The target is an HTH LysR-type domain-containing protein from Bacteroidota, possibly just one domain of it: MKDLLRPDLTFRLTGRLWVESADDRFMGIGRLELLRQIQQHGSISKAAQEMGMSYKRAWDLVSSLNAQGSRPLVLTQTGGKRGGGTVVTPEGEALIAEFEALQTRFQAFMAAEAARLF

Our starting design is a 94-residue minibinder: MKELLERIRREAVRRVVKRVAEEKGKVLSVSVFAGADLDRERGVVEFFLSIVVDTENGRRRIVVERTVEVPEEEVEEALRVAELFSDKIVQLYQ

The predicted pose of the binder on its target:
Amino acid sequence: MKDLLRPDLTFRLTGRLWVESADDRFMGIGRLELLRQIQQHGSISKAAQEMGMSYKRAWDLVSSLNAQGSRPLVLTQTGGKRGGGTVVTPEGEALIAEFEALQTRFQAFMAAEAARLF
Amino acid sequence: MKELLERIRREAVRRVVKRVAEEKGKVLSVSVFAGADLDRERGVVEFFLSIVVDTENGRRRIVVERTVEVPEEEVEEALRVAELFSDKIVQLYQ
């Protein structure tokens, strides 16, 4: 490919990774970040704010994740030491770890292919 | 405010479950994820429900949105209470 490219330009290989069901998108880098923000802040509202998205959009993404998971990935809690809040479940934490590992392997693959192409 | 939101949730779930049962047969379980947001320009709370119905012939997800007029002093409670309605639909047909 290199000899098909202008030598005075810089090229890079890019892409986005999605896990999808037949009905909907399930997991991608944006949804991963949303789960991390919820985990950090204990609130969908605060997570949305940090990401510059509306509450409704963040809520829609979380509800879609919960609808597609075999168990809830995000729950609201009542009572307890600090009262109510939003938490990422152990299943949600496992999904974060699995997708992070997948994303890392994907980035390594793209880097290797870019070295061959450019 | 809790009683109003609870009535809205109950009615929305009833309607969705009935419709899905008519289309897809026996209902095995129902799950609800709720949320709410303040529309400051209109002075209303938007109440959201994601209702997932599992049946013997597949799964349906229906999102319901309802606008609720709330006195200013009750807004914070309405938002907090709405999210508490997320997880209490028990499997009814097992």
């Amino acid at each position: 490919m290199k000899d098909l490219l202008r030598p005075d330009l810089t090229f890079r290989l890019t892409g986005r990774l999605w896990v999808e069901s037949a009905d909907d998108r399930f997991m991608g880098i944006g949804r991963l970040e949303l789960l991390r923000q919820i985990q950090q802040h204990g609130s969908i509202s605060k997570a949305a704010q940090e990401m510059g998205m509306s509450y409704k959009r963040a809520w829609d993404l979380v509800s879609s994740l919960n609808a597609q998971g075999s168990r809830p990935l995000v729950l609201t809690q009542t009572g307890g030491k600090r009262g109510g809040g939003t938490v990422v479940t152990p299943e949600g934490e496992a999904l974060i770890a699995e997708f992070e590992a997948l994303q890392t392997r994907f980035q390594a693959f793209m880097a290797a292919e870019a070295a061959r192409l450019f | 405010m809790k009683e109003l939101l609870e009535r809205i949730r109950r009615e929305a779930v009833r309607r969705v479950v009935k419709r899905v049962a008519e289309e897809k047969g026996k209902v095995l379980s129902v799950s609800v994820f709720a949320g709410a947001d303040l529309d400051r320009e209109r002075g209303v709370v938007e109440f959201f429900l994601s209702i997932v119905v599992d049946t013997e012939n597949g799964r349906r997800r229906i999102v319901v949105e309802r606008t609720v007029e709330v006195p200013e002093e009750e807004v914070e409670e309405a938002l907090r209470v709405a999210e508490l309605f997320s997880d209490k639909i028990v499997q009814l047909y097992q």

Let's look at the site. The binder lays a sheet of strands against a helical stretch of the target. There the target offers two aromatic side chains, Y55 and W59, the charged K56 and D60, and farther along V62, S63 and A67. Off to the side is a target strand carrying T76. Every structure and effect I describe comes from computer prediction, not from measurement. Each variant is built on the current lead, the best design so far, and compared with it.

We begin with F48L, on the binder's second strand, and it gives a predicted gain. The phenylalanine lay against target Y55, K56 and W59, while the leucine here touches only W59. Meanwhile binder R61 picks up a salt bridge to target D60 and a contact with S64, so the smaller hydrophobic side chain may let the sheet settle differently. We carry F48L forward.

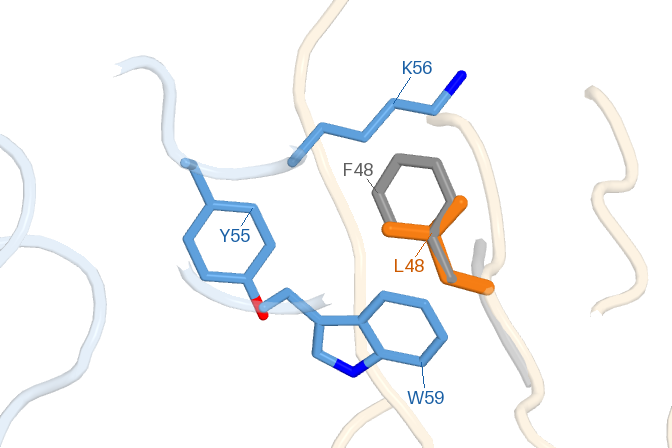
F48L beside target Y55, K56 and W59, with the old side chain in gray, the new one in orange and target residues in blue. The close-ups each come from a single predicted structure, whose polar contacts are dashed; the discussion ignores those that don't recur across predictions.

With E83Q, in the binder's second helix, the modelled interaction gets much weaker. The glutamate made a hydrogen bond to target Y55, and with glutamine the binder cannot be placed reliably. The two side chains are nearly the same shape, which suggests that the charge matters in this design.

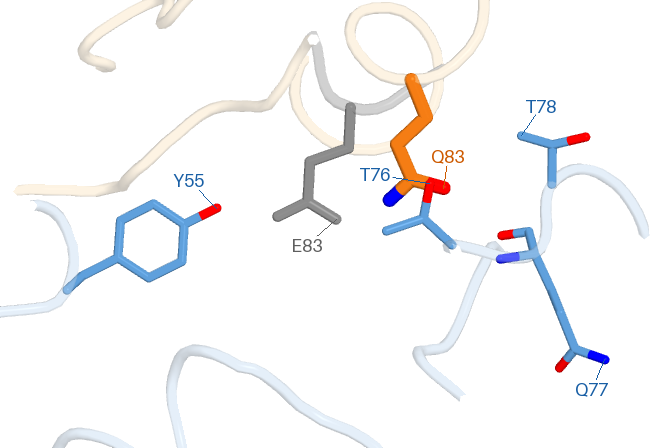
E83Q with target Y55, T76, Q77 and T78.

Next, V63K and D87G together bring a large predicted gain. On the third strand, a valine that rested on target W59 becomes a lysine that forms a salt bridge with target D60. Binder position 87 has no consistent contact before or after. The new charge pair is an appealing explanation, but glycine also frees the backbone, and we cannot separate the two. Both mutations join the current lead.

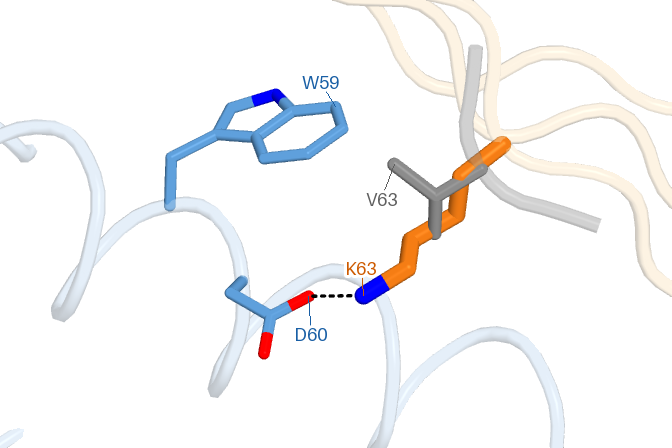
V63K with target W59 and D60.

F33H, on the first strand, produces a predicted loss. Histidine keeps the phenylalanine's contacts with target W59, V62 and S63 and even adds hydrogen bonds to W59 and S63, although binder R61 comes away from target A67. This patch may prefer a nonpolar ring, since burying a polar one means paying to strip off its water.

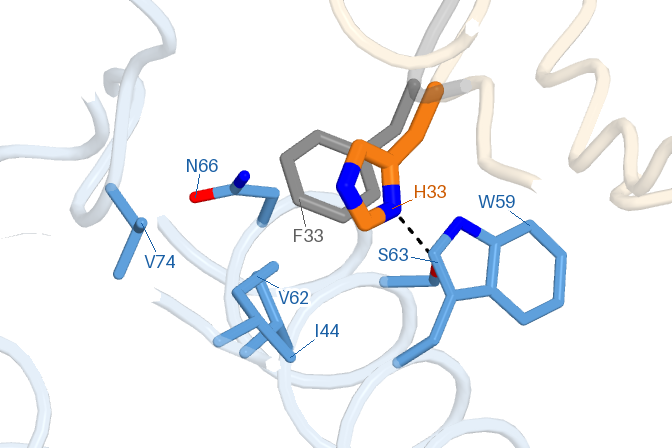
F33H among target I44, W59, V62 and S63.

Pairing F33I with L84F weakens the modelled interaction sharply. Binder F33 sat against target W59, V62 and S63, whereas L84 only grazed T76 and T78. The variant has no dependable placement. A branched isoleucine may be a poor substitute for a flat ring, though the extra bulk at 84 could also be responsible.

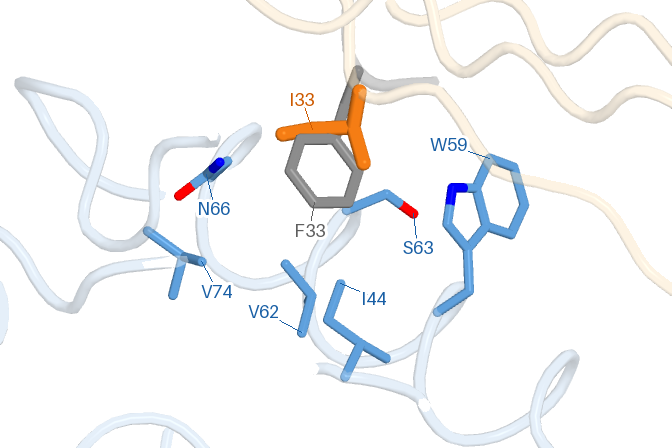
F33I among target I44, W59, V62 and S63.

For F33V with A36W, both on the first strand, the predicted loss is large. The ring that met target W59 shrinks to a valine, and a small residue at the edge of target Y55 becomes a very big one. The binder's position is now uncertain, so a cavity and a clash both remain possible.

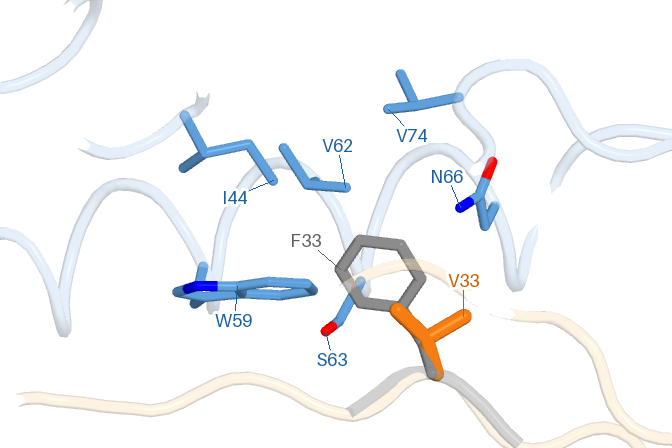
F33V among target I44, W59, V62 and S63.

Now take A34M with R61H: the modelled interaction gets stronger. Binder residue 34 holds target W59 through a backbone hydrogen bond either way. On the third strand, histidine keeps the arginine's contact with target A67 but gives up the salt bridge to D60 and the hydrogen bond to S63. These contacts don't explain the gain, and neither mutation can claim it alone. The current lead takes on both.

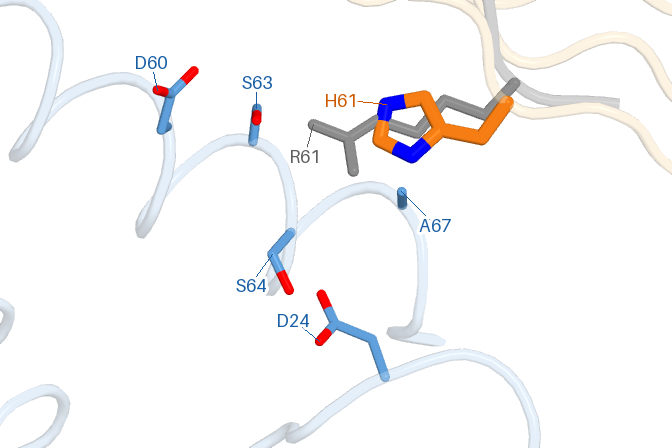
R61H with target D60, S63, S64 and A67.

R15E with H61F leads to a large predicted loss. Binder R15, in the first helix, had no regular partner on the target, and H61 lay against target A67. No trustworthy arrangement emerges for the variant. The charge reversal might disturb the binder itself, or position 61 might need some polarity.

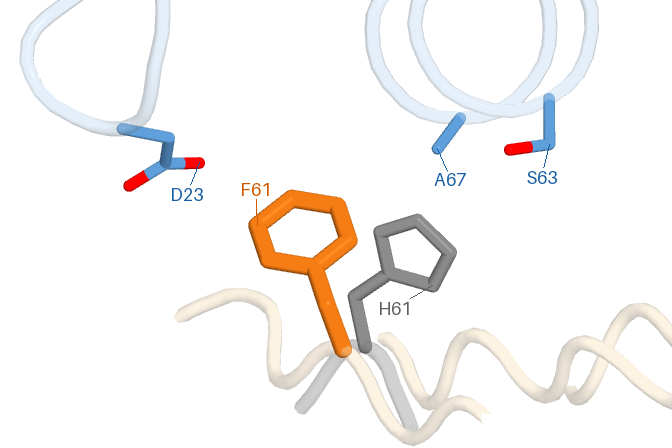
H61F, overlaid on the earlier design's pose, with target D23, S63 and A67.

L48S makes the modelled interaction far weaker. In the current lead, the leucine reaches target Y55, K56 and W59, and with serine the prediction no longer settles on a binding position. A short polar side chain probably cannot cover those aromatic rings and the lysine's hydrocarbon stem. So although leucine improves on phenylalanine, smaller is not always better.

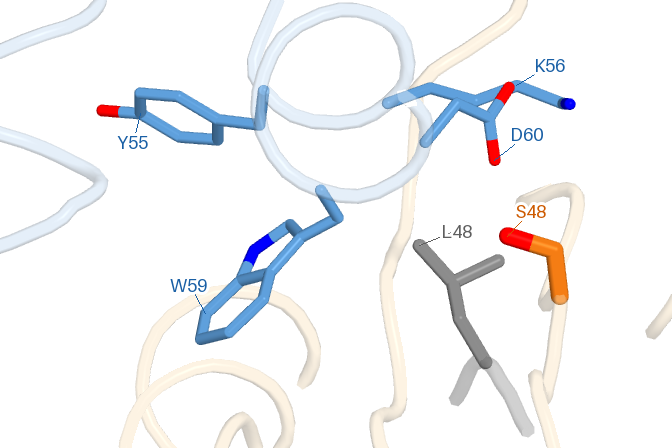
L48S with target Y55, K56, W59 and D60.

In the loop before the binder's fourth strand, S86N comes out as a predicted loss. The serine nestles against target Y55 and hydrogen-bonds to it, while its backbone bonds to target T76. Asparagine keeps all of this and adds a hydrogen bond to target S45. The contacts leave the loss unexplained, though the loop may simply fit a smaller residue better.

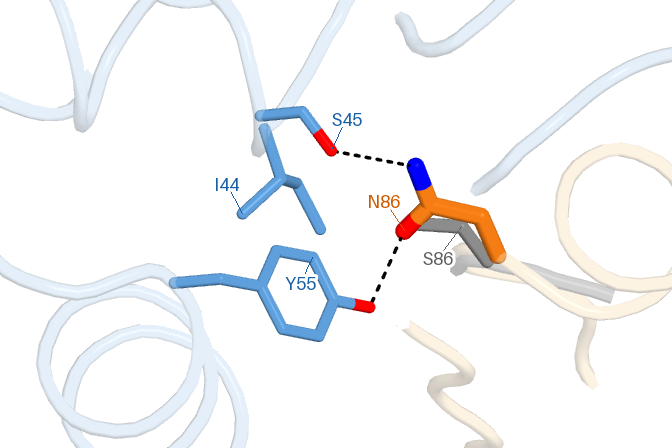
S86N with target I44, S45 and Y55.

When F33D is combined with K88I, we see a steep predicted loss. Binder K88 only brushed target T76, but F33 covered W59, V62 and S63, and the variant cannot be positioned with confidence. Putting a carboxylate on a largely nonpolar patch is the likelier problem, in keeping with the other mutations at 33, although K88I may contribute.

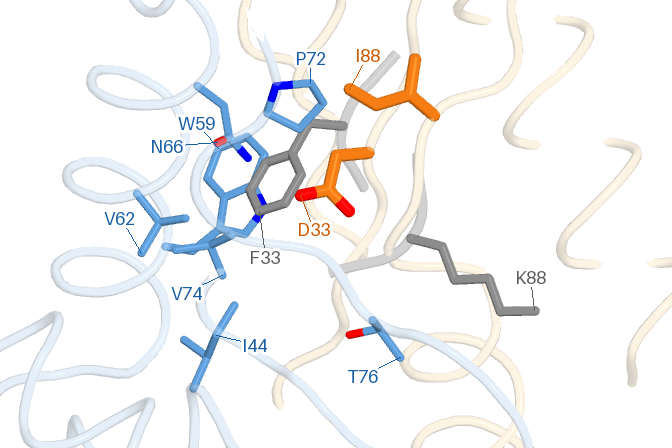
F33D and K88I, overlaid on the earlier design's pose, with target W59, V62, P72 and T76.

R59M with S86M leaves the modelled interaction much weaker. Binder R59 donated a hydrogen bond to the backbone of target A67, which the methionine hardly reaches. At 86, methionine loses both the hydrogen bond and the packing with target Y55. Extra bonding from the nearby binder backbone to target T76 apparently does not make up for this. Either lost polar contact could matter.

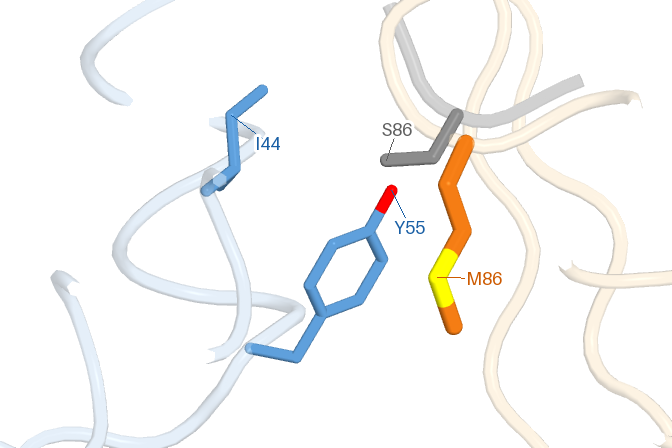
S86M with target I44 and Y55.

A36M on its own causes a large predicted loss. Its backbone hydrogen bond to target Y55 survives, and binder K63 even gains a contact with target W59, so no broken contact accounts for the result. Recalling the variant with tryptophan here, we might infer that position 36 has little room for bulk.

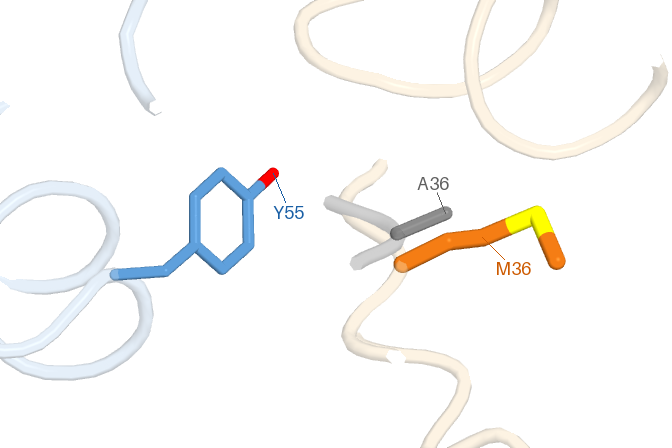
A36M beside target Y55.

On the fourth strand, K88Y and I89Y weaken the modelled interaction. Position 88 skims target T76 with either side chain. The isoleucine at 89 fitted against target P72 and L75, and tyrosine retains only P72. An aliphatic side chain may suit that nonpolar spot better, but this pair doesn't isolate it.

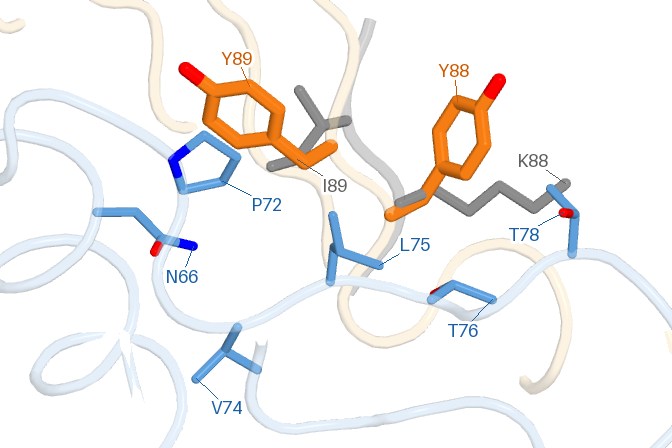
K88Y and I89Y with target P72, V74, L75 and T76.

E46A, on the second strand, leaves the modelled interaction essentially unchanged. Neither glutamate nor alanine keeps up a contact with the target, so this charge appears dispensable for the interface. The current lead retains E46.

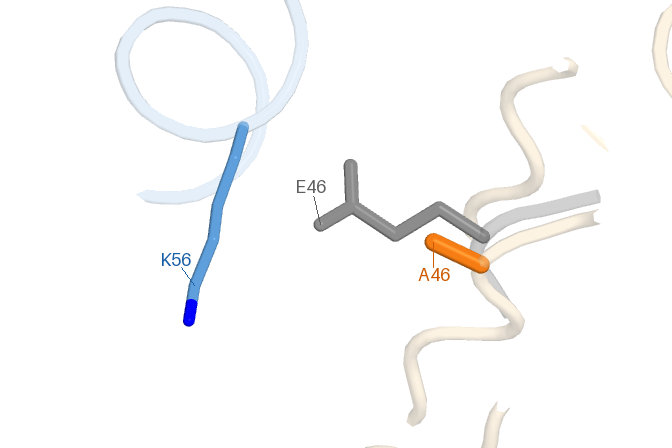
E46A with target K56.

Farther along that strand, S50T results in a large predicted loss. Threonine still touches target W59, as serine did, and gains a hydrogen bond to target S63. That offers no obvious cause. Perhaps the added methyl group crowds the packing around the tryptophan.

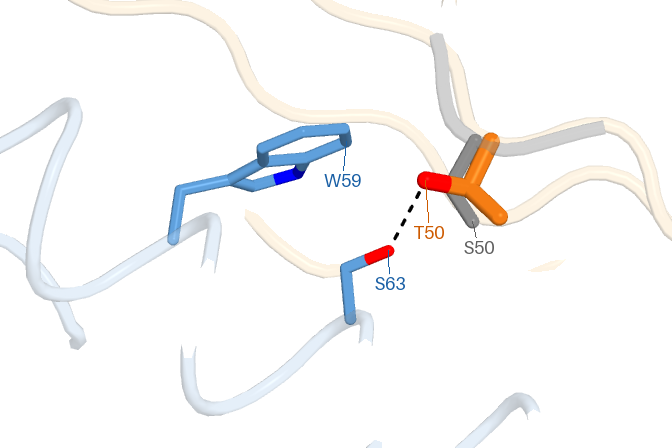
S50T with target W59 and S63.

With D37E and K88Y, the modelled interaction becomes far weaker. The longer acid at 37 still lies against target Y55, the tyrosine now meets target P72, and binder R59 adds a hydrogen bond to the backbone of target G69. None of that explains a loss. K88Y has appeared in two weaker variants, but never alone, so the blame stays unassigned.

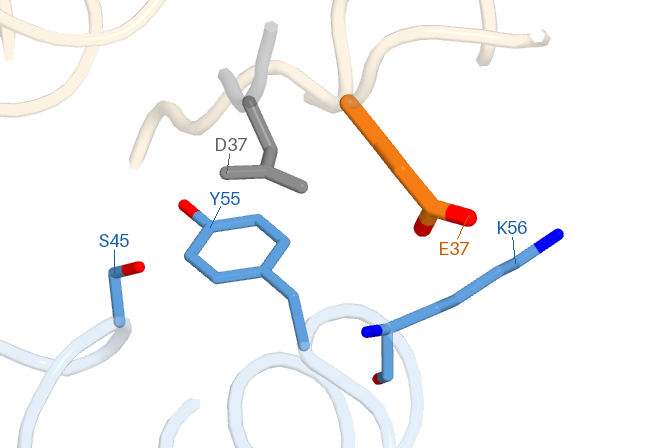
D37E with target S45, Y55 and K56.

R59A and K63Q, both on the third strand, give a heavy predicted loss. They remove the arginine that bonded to the backbone of target A67 and the positive charge that paired with target D60. The binder's placement becomes unreliable, plausibly because one or both of these polar contacts help align the sheet.

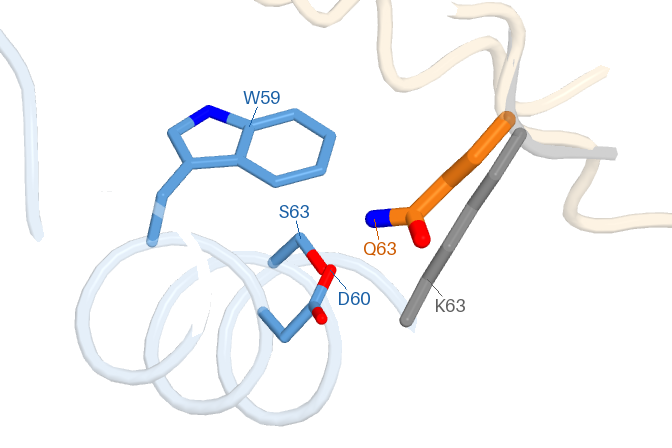
K63Q, overlaid on the earlier design's pose, with target W59, D60 and S63.

L48V with L49R greatly weakens the modelled interaction. Binder L48 spanned target Y55, K56 and W59, while L49 made only glancing contact with W59, and no convincing complex is predicted for the variant. Valine may be too short for that surface. Since neighbors on a strand point opposite ways, the arginine may also push a charge toward the binder's own core.

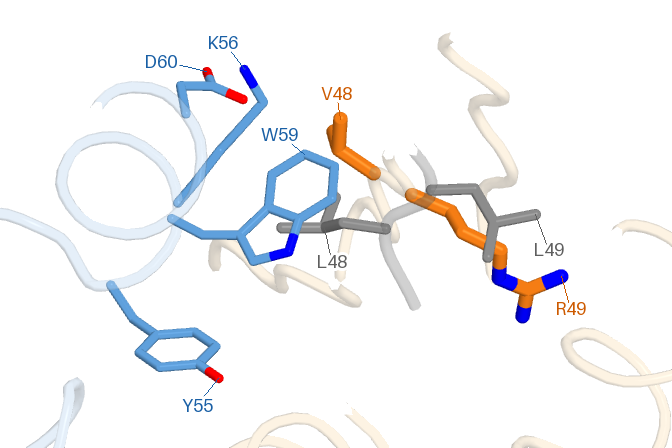
L48V and L49R with target Y55, K56, W59 and D60.

That leaves the design carrying A34M, F48L, R61H, V63K and D87G as the best overall, with a confidently modelled interface and a large predicted gain over the start. Here is its sequence: MKELLERIRREAVRRVVKRVAEEKGKVLSVSVFMGADLDRERGVVEFLLSIVVDTENGRRHIKVERTVEVPEEEVEEALRVAELFSGKIVQLYQ

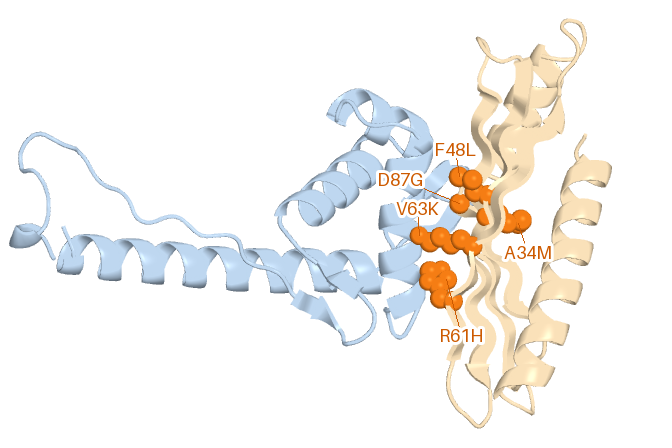
The whole final complex, with the target in pale blue, the binder in pale orange and side chains that differ from the start as orange spheres.

So what does this target want from a binder? At the center, the predictions favor closely fitted nonpolar cover for target W59 and its neighbors: a phenyl ring at binder position 33, a medium-sized leucine at 48 and a small serine at 50. The first strand adds backbone hydrogen bonds from M34 to target W59 and from A36 to target Y55, with binder D37 also resting on that tyrosine.

Around the center, they favor complementary charges, with binder K63 facing target D60 and binder E65 facing target K56. At target A67, binder V52 and H61 supply packing, and R59 supplies a hydrogen bond to the backbone. Toward the target strand, binder E83 and L84 made the starting contacts, but other residues hold that region in the final design. A small, polar S86 links target Y55 and T76, binder G87 pairs backbone to backbone with T76, and the aliphatic I89 covers target P72 and L75.

The predictions argue against polar replacements at binder positions 33 and 48, against extra bulk at 36, 50 and 86, and against removing the positive side chains at 59 and 63 together. And be wary of judging a mutation by a new hydrogen bond: F33H, S86N and S50T all add hydrogen bonding, and all weaken the modelled interaction.